# Side-chain changes in a minibinder against holo-[acyl-carrier-protein] synthase

The target was holo-[acyl-carrier-protein] synthase from *Dehalococcoides mccartyi*.

Target sequence: MLYTGTDIIEIRRIKAAQARWGKRFLNRIFTPAELSLCKDRLPSLAARFAAKEAVIKALSLPKNQSYSEIETLNLPDGQPSVNLYGQALAKAITLGIKQISVSLSHCREYAIAMVVAQD

Starting minibinder sequence: MSEKEKALEKLKDLLAKAFRERGLSSFEISQAYRYVARLGEEGVEELAKDILKEAEEGNYSEERKKDVKEGVKEFRKIVKEALKELKQ

Predicted structure:
Amino acid sequence: MLYTGTDIIEIRRIKAAQARWGKRFLNRIFTPAELSLCKDRLPSLAARFAAKEAVIKALSLPKNQSYSEIETLNLPDGQPSVNLYGQALAKAITLGIKQISVSLSHCREYAIAMVVAQD
Amino acid sequence: MSEKEKALEKLKDLLAKAFRERGLSSFEISQAYRYVARLGEEGVEELAKDILKEAEEGNYSEERKKDVKEGVKEFRKIVKEALKELKQ
Repeated sequence: MLYTGTDIIEIRRIKAAQARWGKRFLNRIFTPAELSLCKDRLPSLAARFAAKEAVIKALSLPKNQSYSEIETLNLPDGQPSVNLYGQALAKAITLGIKQISVSLSHCREYAIAMVVAQD
Repeated sequence: MSEKEKALEKLKDLLAKAFRERGLSSFEISQAYRYVARLGEEGVEELAKDILKEAEEGNYSEERKKDVKEGVKEFRKIVKEALKELKQ
């Protein structure tokens, strides 16, 4: 069975949230590895925020799912890869998920993520 | 390579072999390894409890719930044996 999720976000919404709540926003949403990978590049951060939303939709995770339990880093070849922790991982294992694929893209104003999980 | 790095590589290989023999995917193996490597036996127990809770509270068949419970037992056993071998 294929589980799918997608999300699109305005990059300026990430910028506004960071301006309003500072590092507390970033540390609540992103893992240290994601912050190290993306640094201050807003499109990269926005794409990974969209990836968290896309995974939540694909796996039917609850609305209060911790975003830091869904992490998107890069493989050595540069392709994005999803890591799961905590409740997100428990859901994936219980569903019998054998593979998760993610694709990220952005333009000047928007970032998008698409997730396909397969049992 | 440090002693810690050598031990972690051995742990990865032991878990990969044991899980592959039980039909787990590379995704499942990779995620389980990250949990064991970072959190040890205590983290494995936390994950096991989360899996069992999801199986009980979610909309799963009785057959799936049974399979999950058996899988958790095997997961705990594999991790315990792999960690024991690393100390030897």

All structures and binding outcomes described here were computed, and none was measured.

## Step 1: E28Q/I51L/E54I

Binder Glu28 grazed target Ile97 and Lys98. On binder helix 3, Ile51 packed against target Ala90 and Ile93, while Glu54 touched Thr94 and formed a salt bridge with Lys91. Bearing E28Q/I51L/E54I, the binder was predicted to bind less strongly, so the starting design remained the incumbent, the best so far.

Gln28 hydrogen-bonded to the Ile97 backbone and Leu51 kept the same partners, but Ile54 could only pack. The lost salt bridge may have outweighed the gains, though no change was isolated.

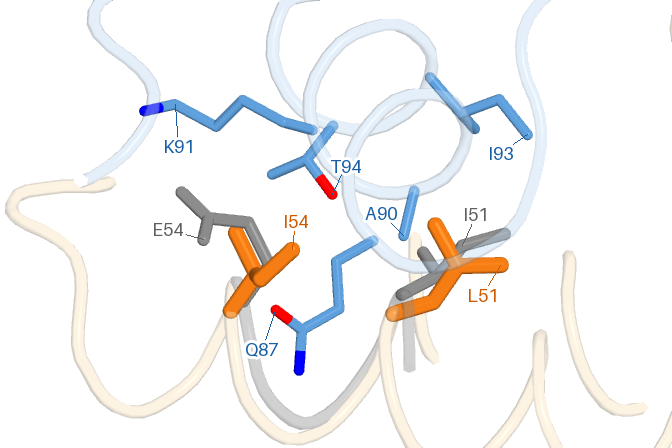
E54I and I51L near target Ala90, Lys91, Ile93 and Thr94, with old side chains gray, new ones orange and target residues blue. Throughout, dashed lines are the polar contacts of just the one model drawn; the text goes by what most predictions agree on, which may be fewer bonds.

## Step 2: Y35Q

Tyr35, on binder helix 2, lay against target Tyr85 and Leu89 and hydrogen-bonded to the Gly86 backbone. Variant Y35Q showed a gain in predicted affinity and became the incumbent.

Gln35 only brushed those residues, so the contacts did not explain the gain. A flexible amide may have fitted beside this target loop more easily than a bulky ring.

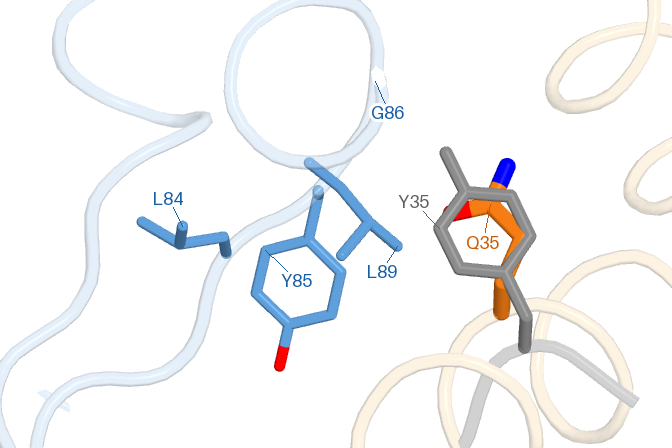
Y35Q beside target Tyr85, Gly86 and Leu89.

## Step 3: D50F

Asp50, on binder helix 3, made only glancing contact with target Gly86, Gln87 and Ala90. Predicted affinity for the D50F variant stayed about the same, and the incumbent was retained.

Phe50 settled against Gly86 and Gln87. A ring can cover the flat surface that glycine exposes, but here the added contact brought no clear benefit.

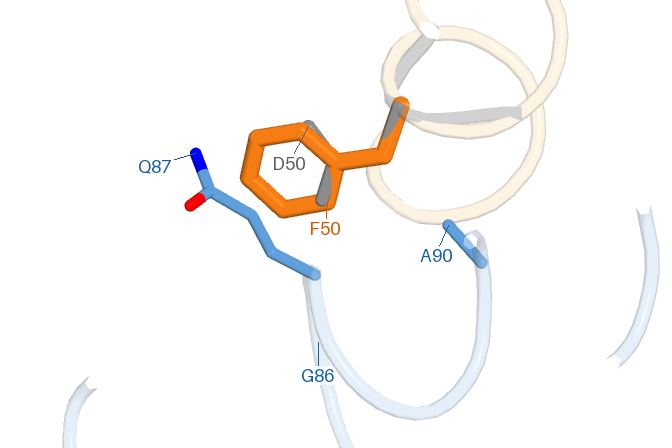
D50F beside target Gly86, Gln87 and Ala90.

## Step 4: Y60T/R64Y/V68L

Tyr60, in a binder loop, rested on target Thr94 and Leu95. On binder helix 4, Arg64 hydrogen-bonded to the backbone of target Ile93 and Thr94, and Val68 grazed Thr94. With Y60T/R64Y/V68L, the binder was predicted to bind far less strongly, and the changes were discarded.

No reliable bound arrangement emerged. Shrinking Tyr60 and replacing Arg64 may have loosened the hold on the end of this target helix, but their effects could not be separated from that of V68L.

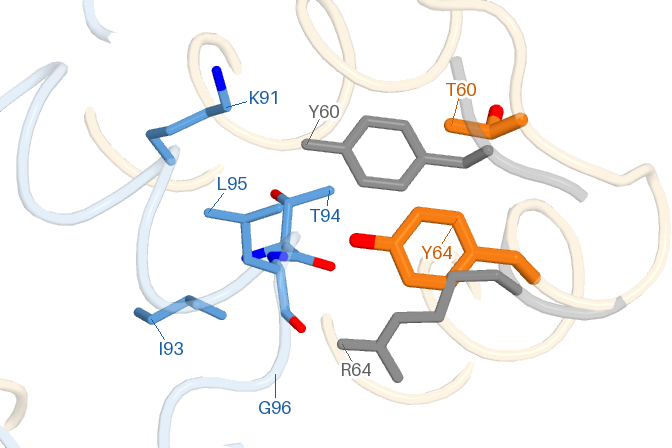
R64Y and Y60T near target Ile93, Thr94 and Leu95, with the variant laid onto the earlier design's pose.

## Step 5: F27Y/L47P

Phe27, on binder helix 2, packed against target Lys98, Gln99 and Ile100. Leu47, on helix 3, met target Leu89, Ala90 and Ile93. Variant F27Y/L47P suffered a large loss in predicted affinity and was dropped.

Tyr27 kept the ring's contacts and added a hydrogen bond to the Val82 backbone, whereas Pro47 scarcely reached Leu89. Proline, which also disrupts helical hydrogen bonding, was the likelier cause, although burying the tyrosine hydroxyl could have had a cost too.

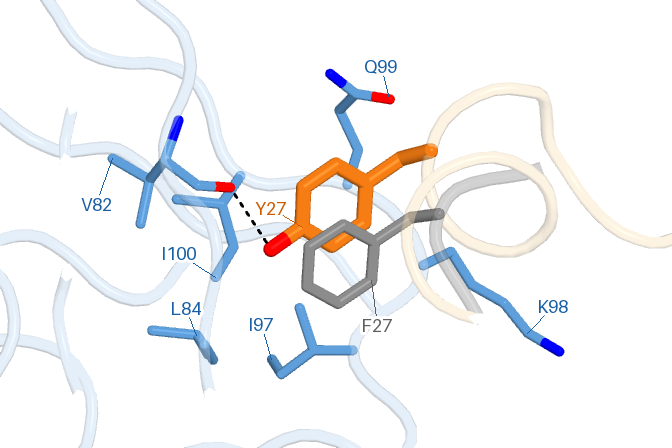
F27Y among target Val82, Leu84, Lys98, Gln99 and Ile100.

## Step 6: S25V/D50N/R64E

Ser25, in a binder loop, touched target Lys98 and hydrogen-bonded to its backbone. Binder Asp50 skimmed target Gly86, Gln87 and Ala90, and Arg64 bonded to the Ile93 and Thr94 backbone. Predicted affinity for S25V/D50N/R64E fell steeply, leaving the incumbent in place.

The complex could not be modelled with confidence. Valine lacks serine's hydroxyl and glutamate cannot replace arginine as a hydrogen-bond donor, so either change may have removed an anchor.

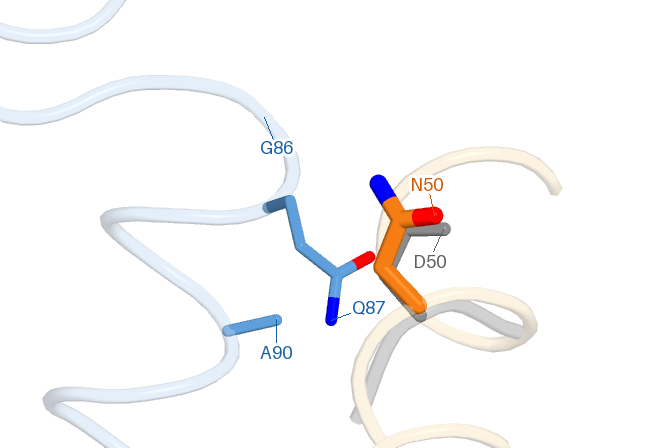
D50N near target Gly86, Gln87 and Ala90.

## Step 7: E28D/R38E/E54F

In the incumbent, binder Glu28 and Glu54 formed salt bridges with target Lys98 and Lys91, respectively, while binder Arg38 leaned on target Tyr85. Bearing E28D/R38E/E54F, the binder was expected to bind much less strongly and was set aside.

Its position on the target was uncertain. The changes shortened one acid, removed the other and reversed a charge, so disturbed electrostatics was a plausible explanation.

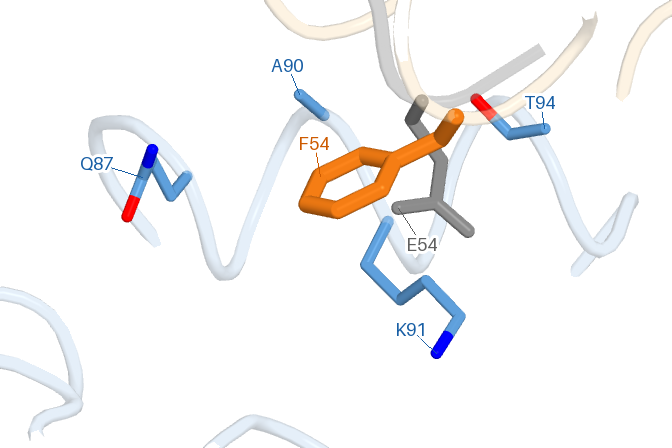
E54F near target Ala90, Lys91 and Thr94.

## Step 8: Q35N/D50F

Binder Gln35 sat loosely by target Tyr85, Gly86 and Leu89, and binder Asp50 by Gly86, Gln87 and Ala90. Variant Q35N/D50F gained predicted affinity, and both changes entered the incumbent.

Asn35 hydrogen-bonded to the Leu84 backbone and packed against Tyr85 and Leu89. Phe50 covered Gly86 and Gln87, while binder Leu47 lost touch with target Ile93. The short amide appeared to suit the loop, but it may have needed Phe50, which had made little difference alone.

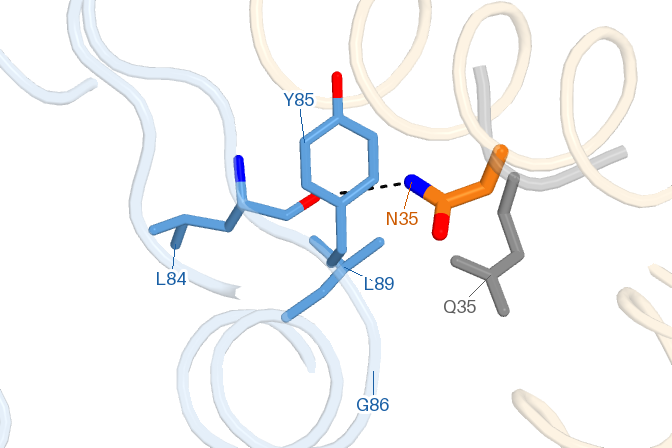
Q35N beside target Leu84, Tyr85, Gly86 and Leu89.

## Step 9: Q31N/R34H

On binder helix 2, Gln31 hydrogen-bonded to target Asn83 and the Leu84 backbone and touched Leu89. Binder Arg34 lay against Asn83. Predicted affinity for Q31N/R34H went down, and neither change was kept.

Asn31 retained the Leu84 and Leu89 contacts but lost Asn83. His34 packed on Asn83 and Tyr85, and binder Arg38 gained a salt bridge with target Glu71. Either shortened side chain might have been responsible.

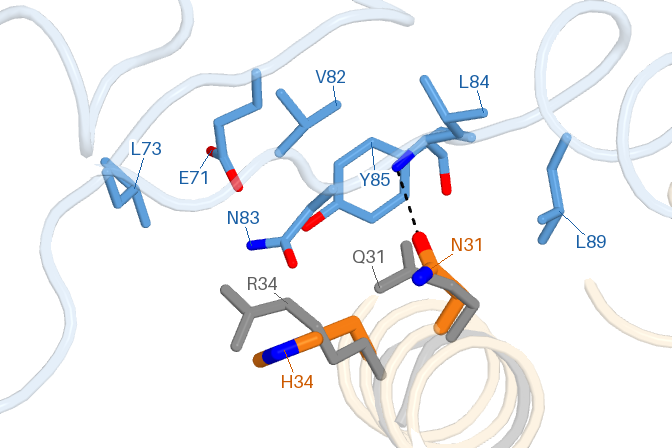
Q31N and R34H near target Asn83, Leu84, Tyr85 and Leu89.

## Step 10: S30K/Q31N/L39Y

Binder Ser30 and Leu39, both on helix 2, had no consistent target partners, while Gln31 engaged target Asn83, Leu84 and Leu89. Carrying S30K/Q31N/L39Y, the binder was predicted to bind more strongly and became the incumbent.

Lys30 reached a target strand, hydrogen-bonding to Ser81, Asn83 and the Val82 backbone. Asn31 held Leu84 and Leu89, and Tyr39 packed against Tyr85. Binder Phe27, Arg34 and Leu47 also gained contacts, with target Ala92, Tyr85 and Gly86, respectively. Recruiting idle positions probably helped, and Lys30 may have compensated for Asn31's shorter reach, but credit belonged to the set.

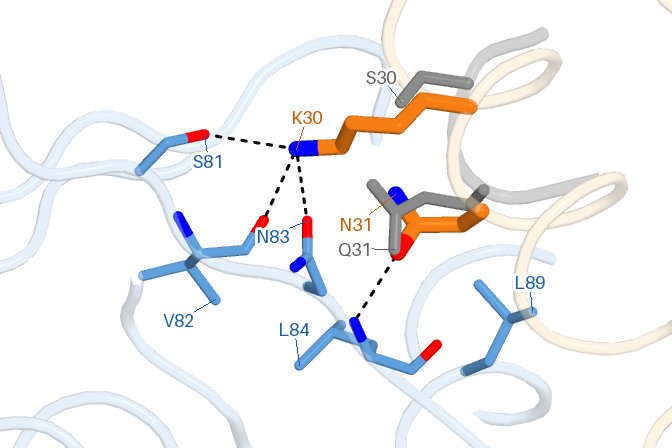
Q31N and S30K along target Ser81, Val82, Asn83 and Leu84.

## Step 11: R34H/N35Q

Binder Arg34 now formed a salt bridge with target Glu71, packed on Asn83 and Tyr85, and hydrogen-bonded to Tyr85. Binder Asn35 bonded to the Leu84 and Gly86 backbone and touched Tyr85 and Leu89. Variant R34H/N35Q lost predicted affinity, so the incumbent stood.

His34 kept only its packing on Tyr85, Gln35 kept only the Gly86 bond, and binder Leu47 left Gly86. Histidine, shorter and mostly uncharged, seemed a poor partner for Glu71, though both positions had given up contacts.

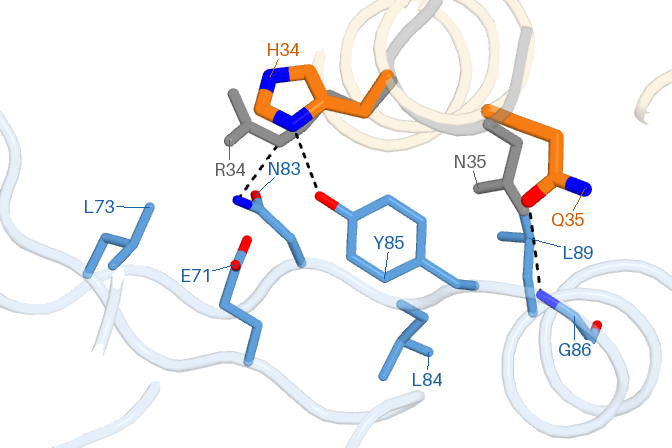
N35Q and R34H near target Glu71, Asn83, Leu84, Tyr85 and Gly86.

## Step 12: N35Q

This change alone lengthened binder Asn35, which bridged the target backbone at Leu84 and Gly86, by one methylene. Predicted affinity for N35Q was essentially unchanged, and Asn35 stayed.

Gln35 bonded to Gly86 and touched Leu89, while binder Leu47 and Val68 lost their contacts with target Gly86 and Thr94. Either amide apparently served, which pointed to R34H as the main liability in step 11 and cautioned against crediting Asn35 alone for step 8.

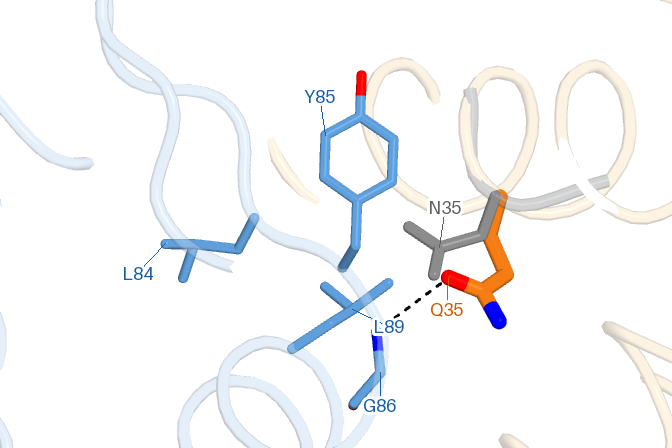
N35Q beside target Leu84, Tyr85, Gly86 and Leu89.

## Step 13: N35Y/E54K

Binder Asn35 held the target backbone at Leu84 and Gly86, and binder Glu54 paired with target Lys91. With N35Y/E54K, the binder was predicted to bind far less strongly and was not carried forward.

No dependable pose was obtained. Tyr35 restored the ring whose removal had helped in step 2, and Lys54 would be expected to repel Lys91. Both could have contributed.

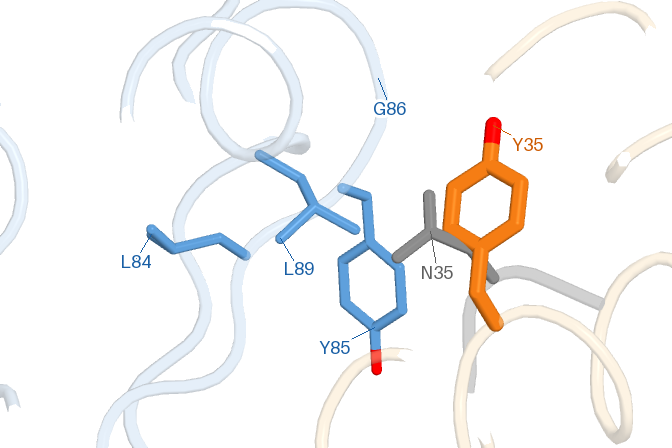
N35Y near target Leu84, Tyr85, Gly86 and Leu89.

## Step 14: N35H

Histidine replaced binder Asn35, which bonded to target Leu84 and Gly86 and rested on Tyr85 and Leu89. Variant N35H showed a loss in predicted affinity, and the incumbent was unchanged.

His35 kept the Gly86 bond and Leu89 contact, while binder Phe27 and Leu47 lost target Ala92 and Gly86. Because the tolerated Gln35 had the same partners, the rigid ring's shape seemed a better explanation than the missing Leu84 bond.

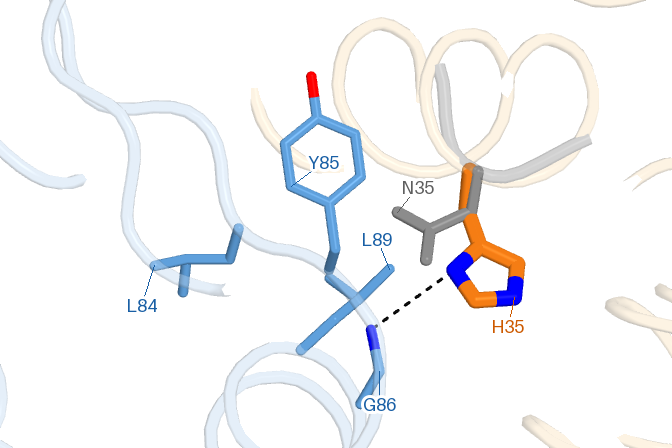
N35H beside target Leu84, Tyr85, Gly86 and Leu89.

## Step 15: S25R/K30L/R64H

All three binder residues hydrogen-bonded to the target backbone: Ser25 at Lys98, Lys30 at Val82, and Arg64 at Ile93 and Thr94. Lys30 also bonded to Ser81 and Asn83. Predicted affinity for S25R/K30L/R64H dropped sharply, and the variant was rejected.

Its binding geometry was unresolved. Leucine has no side-chain donor, histidine lacks arginine's reach, and Arg25 would bring bulk and positive charge near Lys98, so several anchors may have failed together.

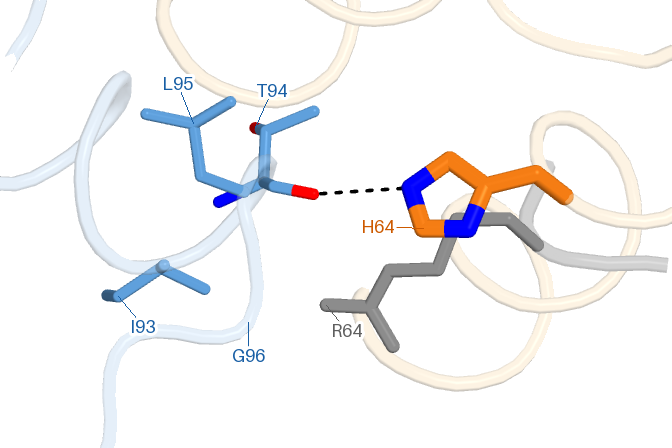
R64H near target Ile93, Thr94, Leu95 and Gly96.

## Step 16: S25Q/Y39W/F50I

Binder Ser25 bonded to the target Lys98 backbone, Tyr39 lay on target Tyr85, and Phe50 covered target Gly86 and Gln87. Bearing S25Q/Y39W/F50I, the binder was expected to bind much less strongly, so the incumbent remained.

Gln25 found no stable partner, Trp39 stayed on Tyr85, and Ile50 touched Gln87 and Ala90. Binder Phe27 and Leu47 lost target Leu84 and Ala90. Every variant lacking Ser25 had fared badly in prediction, suggesting a need for its small hydroxyl side chain, but it was never changed alone.

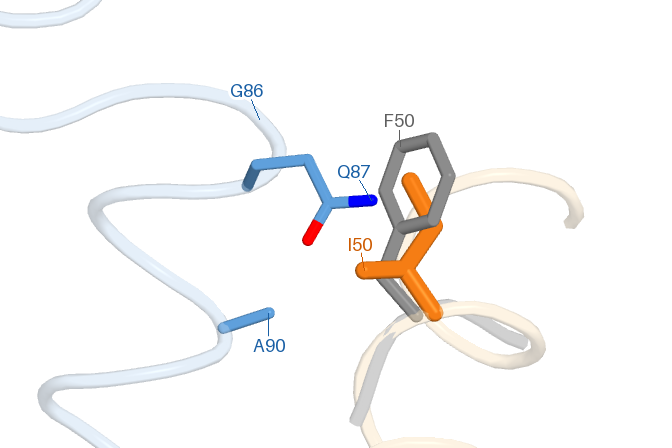
F50I beside target Gly86, Gln87 and Ala90.

## Step 17: F27E

Binder Phe27 nestled among target Leu84, Ala92, Ile97, Lys98, Gln99 and Ile100. Variant F27E showed a large loss in predicted affinity, and Phe27 was kept.

The variant could not be placed reliably on the target. Glutamate probably left this largely nonpolar site underfilled and made it costly to bury a charge, even with Lys98 nearby.

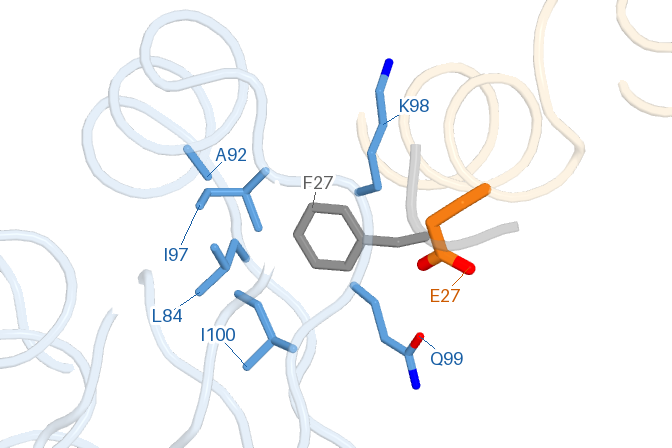
F27E near target Leu84, Ala92, Ile97, Lys98 and Ile100.

## Step 18: R64D

Binder Arg64 hydrogen-bonded to the backbone of Ile93 and Thr94, near the C-terminal end of a target helix. Predicted affinity for R64D fell a long way, and Arg64 was retained.

Asp64 made no lasting contact, and binder Tyr60 and Val68 lost target Leu95 and Thr94. Helix C-termini expose carbonyl oxygens, which suit a long, positive donor and disfavor an acid. Such capping would also fit the poor predictions for variants containing Tyr64, Glu64 or His64.

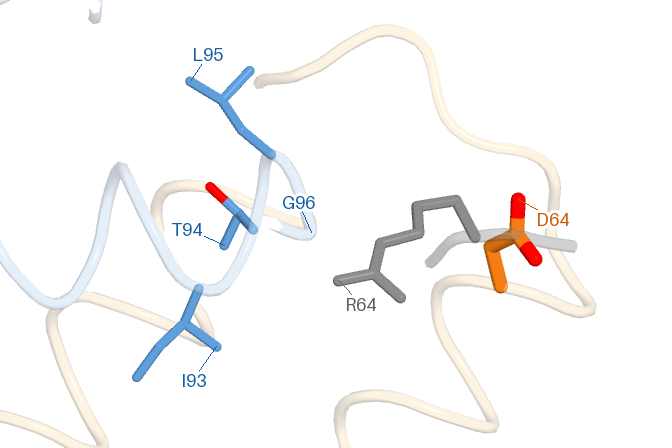
R64D near target Ile93, Thr94, Leu95 and Gly96.

## The final design and the target's preferences

The best design was the incumbent from step 10, which differed from the start by S30K/Q31N/Y35N/L39Y/D50F. It was predicted to bind far more strongly than the starting design, with a confidently modelled interface.

Final sequence: MSEKEKALEKLKDLLAKAFRERGLSSFEIKNAYRNVARYGEEGVEELAKFILKEAEEGNYSEERKKDVKEGVKEFRKIVKEALKELKQ

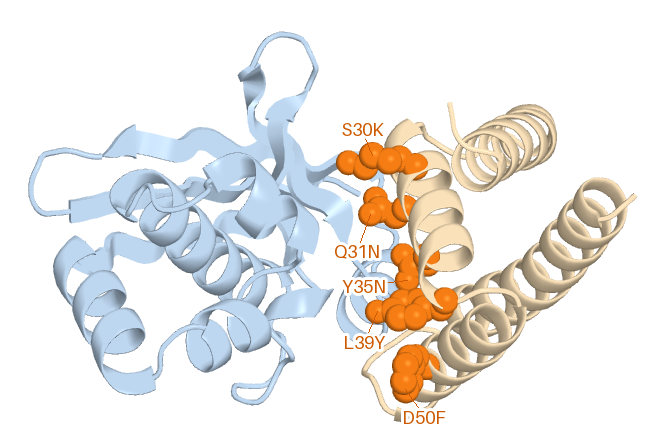
The final complex, with the target pale blue, the binder pale orange and side chains that differ from the start as orange spheres.

Single changes gave the clearest guidance. The predictions favored a nonpolar ring at binder position 27, filling the site around target Leu84 and Ile100, and arginine at 64, capping the target helix at Ile93 and Thr94. Acids were strongly disfavored at both. At binder position 35, beside target Gly86, they favored asparagine or glutamine over tyrosine or histidine. Comparing steps 11 and 12 also supported arginine at 34, within reach of target Glu71 and Tyr85.

Grouped changes gave more tentative guidance. The favored binder offered hydrogen bonds from Ser25 to the target Lys98 backbone and from Lys30 and Asn31 to the stretch from Ser81 to Leu84. Its Glu28 and Glu54 answered target Lys98 and Lys91. Its Leu47 and Ile51 covered the nonpolar helix face around target Ala90, while Tyr39, Phe50 and Tyr60 laid rings on Tyr85, Gly86 and Thr94, respectively.

The predictions argued against variants that placed proline in helix 3, replaced Ser25 or gave up the acid facing Lys91. They favored a binder that matched the target's exposed backbone with donors of suitable length, paired its charges and kept its nonpolar patches covered.